The target is a pyridoxamine 5'-phosphate oxidase family protein from Actinomycetes. The site combines one face of a helix with neighbouring strands and loops, and the binder is a 118-residue nanobody.

Target sequence: MGTTDPGTDVKPVLIDLDEDTCWQLLETVSVGRLAWVDAQGPVVVPVNLAVSAGSVVVRTAAYSTIAREVDDSRVAVEVDLFDDQARTGWSVLVRGVARVLLEPAPADAPTAWPTGTKSATVRIRPTKVTGRRLARPV

Starting nanobody: EVQLVESGGGLVQPGRSLTLSCAASGFDVLFSLVGWYRQAPGKQRELVAAILFDSTTYADSVKGRFTISRDNAKNSIYLQMNSLRPEDTALYYCARIIKVFGKPEFVWGQGTQVTVSS

Structure prediction before any mutation:
Amino acid sequence: MGTTDPGTDVKPVLIDLDEDTCWQLLETVSVGRLAWVDAQGPVVVPVNLAVSAGSVVVRTAAYSTIAREVDDSRVAVEVDLFDDQARTGWSVLVRGVARVLLEPAPADAPTAWPTGTKSATVRIRPTKVTGRRLARPV
Amino acid sequence: EVQLVESGGGLVQPGRSLTLSCAASGFDVLFSLVGWYRQAPGKQRELVAAILFDSTTYADSVKGRFTISRDNAKNSIYLQMNSLRPEDTALYYCARIIKVFGKPEFVWGQGTQVTVSS
């Protein structure tokens, strides 16, 4: 016979995160999703990212779709981590404007990049940072 | 400034238990990837356990014996080490781990020595 557990009867709550917490969480992951709008509508792709100097930085190949389409554009970056079994997690959304700078390919560039490929740094200057977490009530 | 201060190390006999503590400042441990690493003489520093929010990770060699935990009010993490073995002898470090394009970067504490011997 099962037992009653008051903790498991309580639905998780969605709690807004302040901006400083969002930046801390962004430093714990290396993959997110970059979103923008093209002529066909919204586009979302997974990207490797880092946090630098109050911005989100994405590296990609210089001739990638990202590098061709996002310069001087409004973009969004989404990052999350959820545990389906624990029903907990968090998400962060960074809205901002992208600037693309071409640079030599880094030593740790993905192996699929052609030899001699220049890299692109996409720096996203944030205009709004929001986040939420799923938590169990205290 | 980010700081991590370990304590709780010592000399213990095999089979006994020890609890390590790490007090953090300059960041919030609840929303950071933090953990314990150890370095035995002549070996490279290796992960022991890590915690981020509600997720934990353990090295295979310590699973079932060690437990990482967090006290958000004290901004601290802990390592409960049970059933200690001589091969657990090492300098134990608390670390904050950040990800930079898939590579970990670390802020280390000073370390606390754990010696397991008869």
């Amino acid at each position: 016979m099962g037992t009653t557990d008051p903790g498991t009867d309580v639905k998780p709550v969605l709690i807004d995160l302040d901006e400083d917490t969002c930046w801390q969480l962004l430093e714990t992951v290396s993959v997110g999703r970059l979103a923008w709008v093209d002529a066909q509508g919204p586009v979302v792709v997974p990207v490797n990212l880092a946090v630098s100097a109050g911005s989100v930085v994405v590296r990609t190949a210089a001739y990638s779709t990202i590098a061709r389409e996002v310069d001087d554009s409004r973009v969004a970056v989404e990052v999350d981590l959820f545990d389906d079994q624990a029903r907990t997690g968090w998400s962060v959304l960074v809205r901002g404007v992208a600037r693309v700078l071409l640079e030599p390919a880094p030593a740790d560039a993905p192996t699929a990049w052609p030899t001699g490929t220049k890299s692109a740094t996409v720096r996203i200057r944030p205009t709004k940072v929001t986040g939420r977490r799923l938590a169990r009530p205290v | 400034e980010v700081q991590l201060v370990e304590s709780g190390g010592g000399l213990v006999q095999p089979g006994r238990s020890l609890t390590l503590s790490c007090a953090a400042s300059g960041f919030d441990v609840l929303f950071s990837l933090v953990g314990w690493y150890r370095q035995a003489p002549g070996k490279q520093r290796e992960l022991v356990a890590a915690i981020l929010f509600d997720s934990t990770t353990y090295a295979d060699s310590v699973k079932g014996r060690f437990t990482i935990s967090r006290d958000n009010a004290k901004n601290s993490i802990y390592l409960q080490m049970n059933s200690l073995r001589p091969e657990d002898t090492a300098l134990y470090y608390c670390a904050r781990i950040i990800k930079v394009f898939g590579k970990p970067e670390f802020v280390w504490g000073q370390g606390t020595q754990v010696t397991v011997s008869s």

All structures and binding outcomes here are computed, and none is measured. Numbering runs sequentially along each chain, without an antibody scheme. Each mutant makes one nanobody substitution in the current lead, the best design so far, and is compared with it.

Q: Ser32 in CDR1 only grazes target Gln24 and Thr28. Is the predicted effect of p.Ser32Gly on affinity enhancing, neutral or detrimental?

A: Enhancing, and this mutant becomes the current lead. Gly32 has similarly faint contacts, but binder Leu52 reaches target Leu81 and binder Phe53 reaches target Thr88, while binder Phe101 leaves target Asn48. Removing the side chain may let CDR2 settle closer.

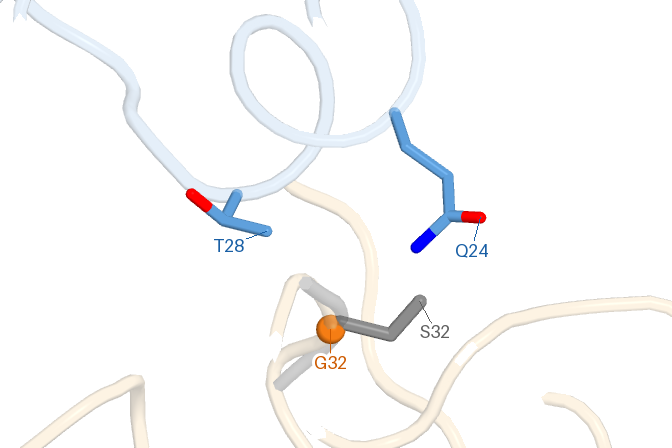
p.Ser32Gly beside target Gln24 and Thr28, with the old side chain gray, the new residue orange and target residues blue. Throughout, dashed lines are the polar contacts of just the one model drawn; the description keeps to bonds found in a majority of the models.

Q: Phe101 in CDR3 rests against target Leu49, Ala50, Val57, Val58 and Arg59. What happens to binding with p.Phe101Glu?

A: It is predicted to fall sharply. No reliable pose emerges, but a carboxylate probably suits this largely nonpolar patch poorly.

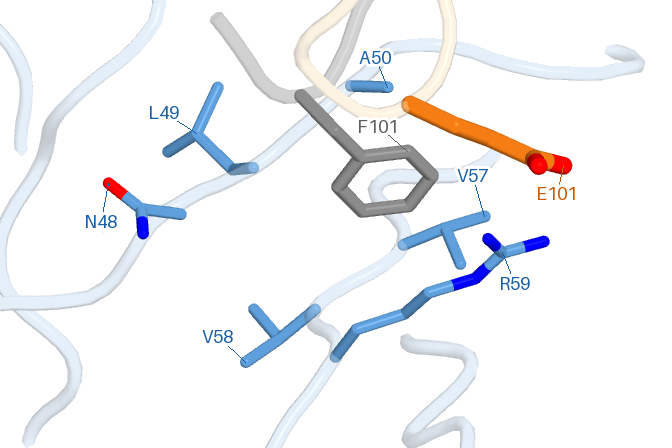
p.Phe101Glu overlaid on the earlier pose, near target Leu49, Val57 and Arg59.

Q: Lys99 in CDR3 forms a backbone-to-backbone hydrogen bond with target Glu27 and lies along Thr28 and Val29. Is weaker binding expected from p.Lys99Gly?

A: Yes, much weaker binding is predicted, and the nanobody's placement becomes uncertain. Glycine can still form backbone bonds, so lost side-chain packing or a floppier loop is the likelier cause.

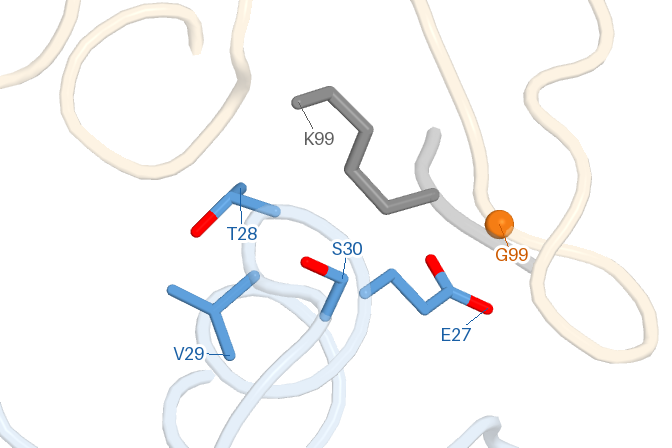
p.Lys99Gly overlaid on the earlier pose, along target Glu27 to Ser30.

Q: Asp54 in CDR2 hydrogen-bonds to target Thr88. Is p.Asp54Phe a predicted gain, a loss or neutral for binding?

A: Neutral, so Asp54 stays. The ring meets target Leu81, Phe82, Asp83 and Thr88. Binder Phe101 regains target Asn48, while binder Phe53 loses target Thr88. The added packing may merely offset what is given up.

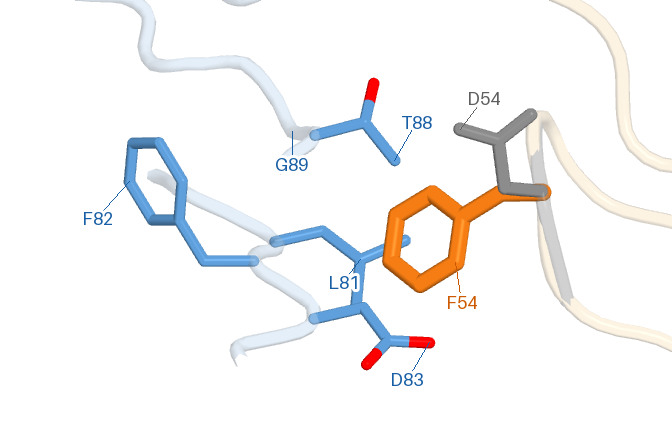
p.Asp54Phe with target Leu81, Phe82, Asp83 and Thr88.

Q: Phe31 in CDR1 sits against target Leu17, Thr21, Leu25 and Arg133. Is the p.Phe31Trp mutant modelled as a poorer binder than the current lead?

A: Yes, a poorer one. Tryptophan keeps those partners, adds target Gln24 and hydrogen-bonds to Thr21, but binder Phe53 and Asp54 both lose target Thr88. The bulkier ring may displace CDR2.

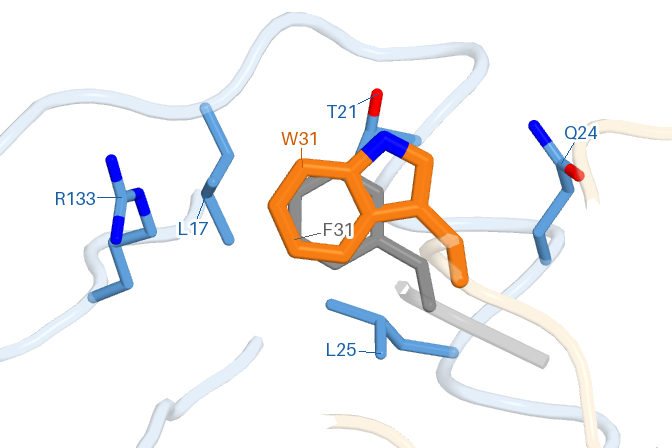
p.Phe31Trp among target Leu17, Thr21, Gln24, Leu25 and Arg133.

Q: Ile98 in CDR3 leans on target Glu27. Is p.Ile98Gln expected to keep, gain or lose binding?

A: It is expected to lose a great deal. With no dependable pose, the reason is tentative: branched, nonpolar isoleucine may cover the glutamate's carbon chain and brace the loop better than glutamine.

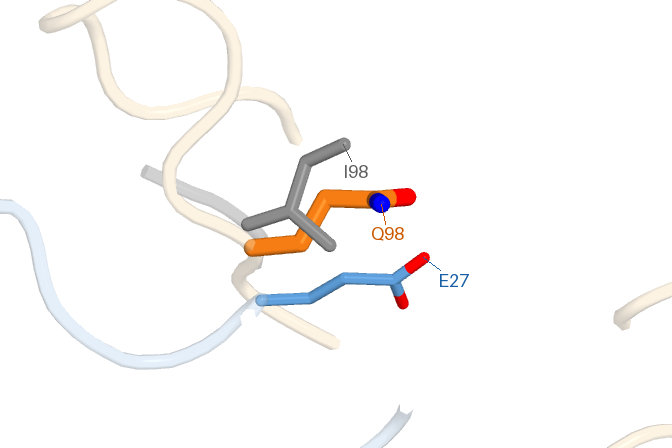
p.Ile98Gln beside target Glu27.

Q: Leu52 in CDR2 touches target Thr28 and Leu81. How should the computed effect of p.Leu52Gln on affinity be classified?

A: Detrimental. Glutamine stays against target Thr28 and hydrogen-bonds to it, but no longer meets Leu81. The bond probably fails to repay the cost of taking an amide out of water.

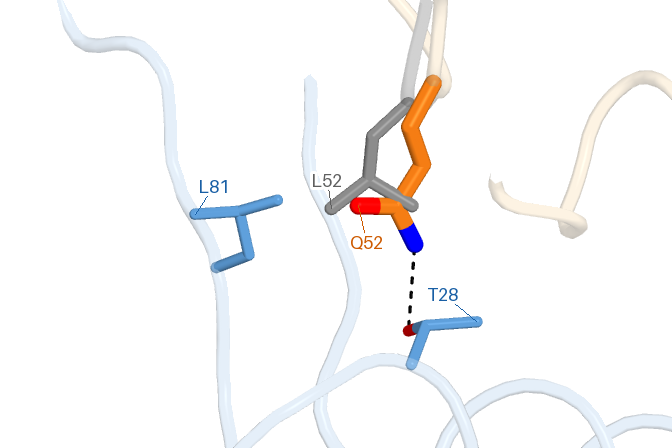
p.Leu52Gln with target Thr28 and Leu81.

Q: Binder Phe101 covers the target's strands at Leu49, Ala50 and Val57 to Arg59. What happens to binding with p.Phe101Tyr?

A: It drops steeply in the prediction, leaving no trustworthy pose. Tyrosine adds only a hydroxyl, which suggests that the patch lacks either room or a bonding partner for it.

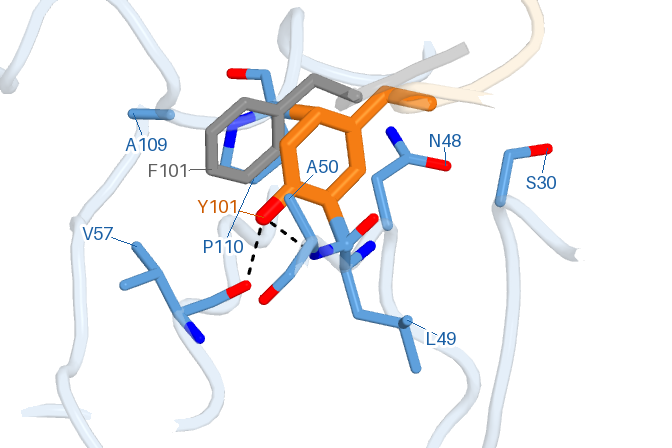
p.Phe101Tyr near target Leu49, Ala50, Val57 and Pro110.

Q: Binder Phe31 contacts target Leu17, Thr21, Leu25 and Arg133. Is the p.Phe31Tyr mutant expected to bind less well than the current lead?

A: No, better binding is predicted, and the substitution is carried forward. Tyrosine retains those contacts, adds packing and a backbone hydrogen bond with target Gln24, and hydrogen-bonds to Arg133. It seems to supply a useful polar group without tryptophan's bulk.

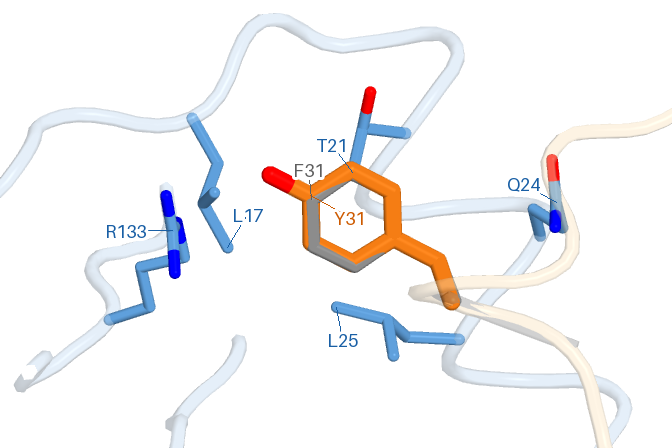
p.Phe31Tyr among target Leu17, Thr21, Gln24, Leu25 and Arg133.

Q: Binder Leu52 lies against target Thr28 and Leu81. Should p.Leu52Asp be labelled gain, loss or neutral?

A: A large predicted loss, with no settled placement on the target. Together with the glutamine result, this suggests that the position prefers a nonpolar side chain and tolerates a negative charge especially badly.

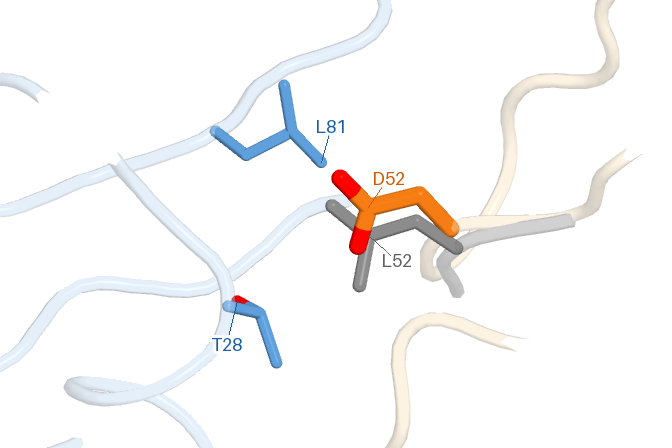
p.Leu52Asp overlaid on the earlier pose, with target Thr28 and Leu81.

Q: Binder Ile98 rests on target Glu27. Is p.Ile98Asn modelled to make a poorer binder?

A: Yes, it is predicted to. Asparagine hydrogen-bonds to target Glu27, but a backbone bond that the current lead makes between binder Phe101 and target Leu49 disappears. As with glutamine, an amide may support CDR3 less well than isoleucine.

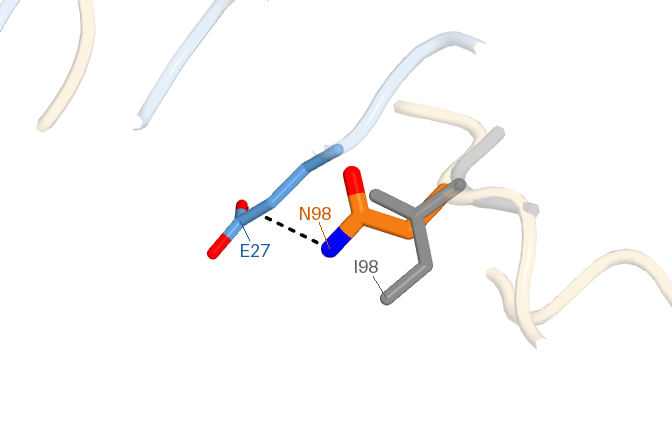
p.Ile98Asn beside target Glu27.

Q: Besides its backbone bond to target Leu49, binder Phe101 contacts that residue, Ala50 and Val57 to Arg59. Is p.Phe101Val expected to keep, gain or lose binding?

A: A heavy loss is expected, and the pose is unresolved. Valine is nonpolar but probably too short to fill the ring's place.

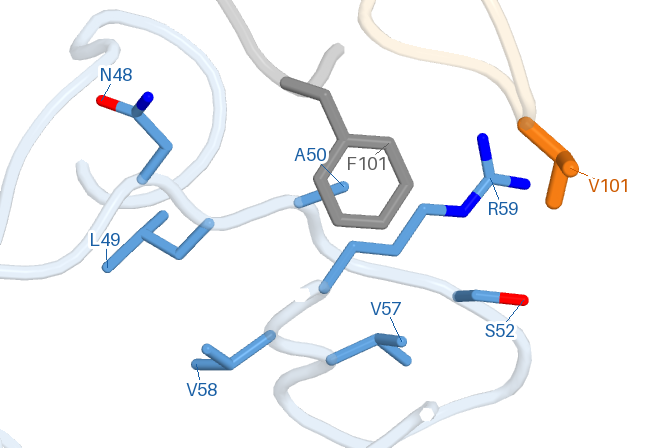
p.Phe101Val overlaid on the earlier pose, near target Leu49, Ala50 and Val57.

Q: Leu33 in CDR1 touches target Thr28. Is p.Leu33His enhancing, neutral or detrimental for modelled affinity?

A: Neutral, so Leu33 remains. Histidine keeps the contact, although binder Tyr31 loses its backbone bond to target Gln24. Either side chain appears able to cover this spot.

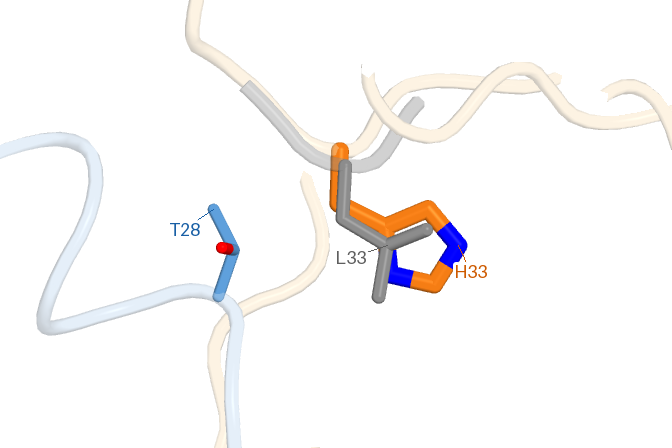
p.Leu33His beside target Thr28.

Q: Phe53 in CDR2 spans target Thr88, Gly89, Trp90 and Arg133. What happens to binding with p.Phe53Ile?

A: It is predicted to rise, and this mutant becomes the current lead. Isoleucine keeps only target Trp90 and Arg133. Binder Lys99 gains a hydrogen bond to target Ser30, while binder Leu52 loses target Leu81 and binder Asp54 loses its bond to target Thr88. The contacts alone do not explain the improvement.

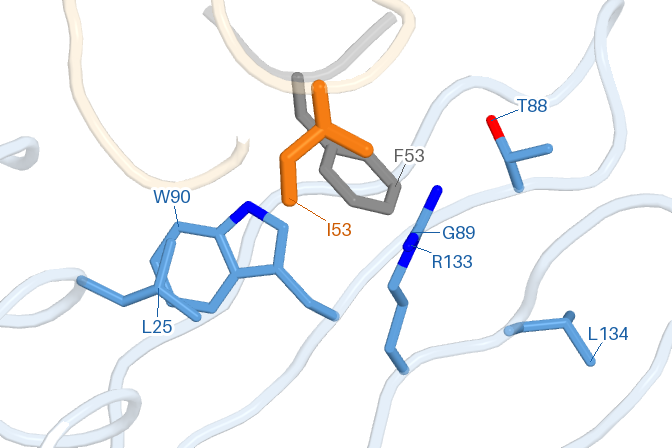
p.Phe53Ile with target Thr88, Gly89, Trp90 and Arg133.

Q: Binder Phe101 still bonds to the backbone of target Leu49 and covers the surrounding strand patch. Is weaker binding expected from p.Phe101Asp?

A: Yes, far weaker binding is predicted. Aspartate merely brushes target Ala50, and binder Lys99 loses its bond to target Ser30. A short, charged side chain presumably cannot replace the ring's nonpolar surface.

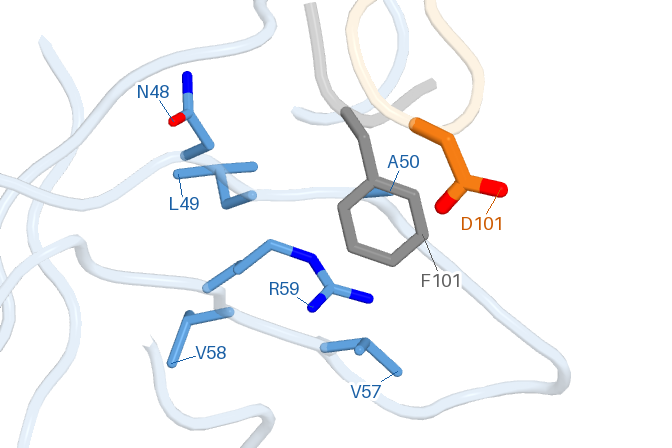
p.Phe101Asp near target Leu49, Ala50, Val57 and Arg59.

Q: With binder Phe101 seated on target Leu49, Ala50 and Val57 to Arg59, is p.Phe101Arg a gain, a loss or neutral?

A: A large computed loss. Arginine lies instead against target Asp108, Ala109 and Pro110. Binder Leu30 picks up target Arg133, and binder Lys99 loses its bond to target Ser30. The new contacts apparently cannot compensate for vacating the strand patch.

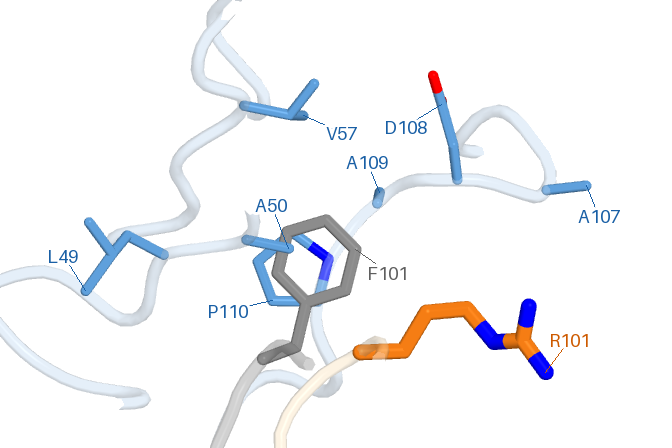
p.Phe101Arg with target Leu49, Val57, Asp108, Ala109 and Pro110.

The best design overall combines p.Ser32Gly, p.Phe31Tyr and p.Phe53Ile, and is predicted to bind far better than the starting nanobody.

Final sequence: EVQLVESGGGLVQPGRSLTLSCAASGFDVLYGLVGWYRQAPGKQRELVAAILIDSTTYADSVKGRFTISRDNAKNSIYLQMNSLRPEDTALYYCARIIKVFGKPEFVWGQGTQVTVSS

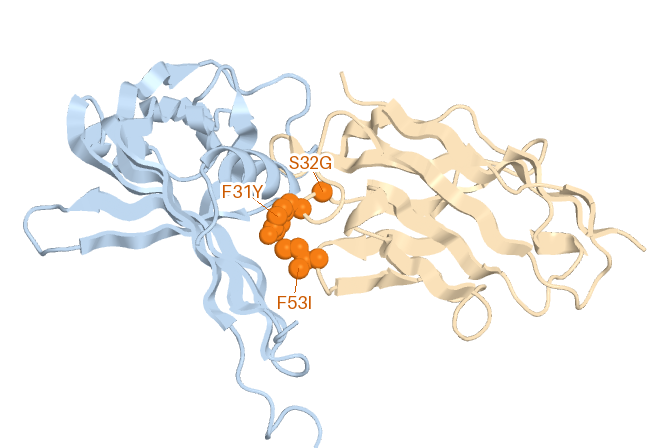
The final complex, with the target pale blue, the binder pale orange and side chains that differ from the start as orange spheres.

The predictions favor a CDR3 that holds both the target's strands and its helix. Binder Phe101 covers the patch around target Leu49 and Val57, where charged residues, valine and even tyrosine fare far worse. Binder Ile98 and Lys99 follow target Glu27 to Ser30. In the final model, binder Arg96 and Lys103 also form salt bridges with target Glu27 and Asp108 respectively, though no mutant tests them.

In CDR1 and CDR2, the predictions favor tyrosine at 31 against the target helix, glycine at 32, leucine at 52 on target Thr28, and isoleucine at 53 against target Trp90 and Arg133. Binder positions 33 and 54 each tolerate the one alternative tried. The models argue against tryptophan at 31, glycine at 99 and polar replacements at 52 or 98, even those that add a hydrogen bond.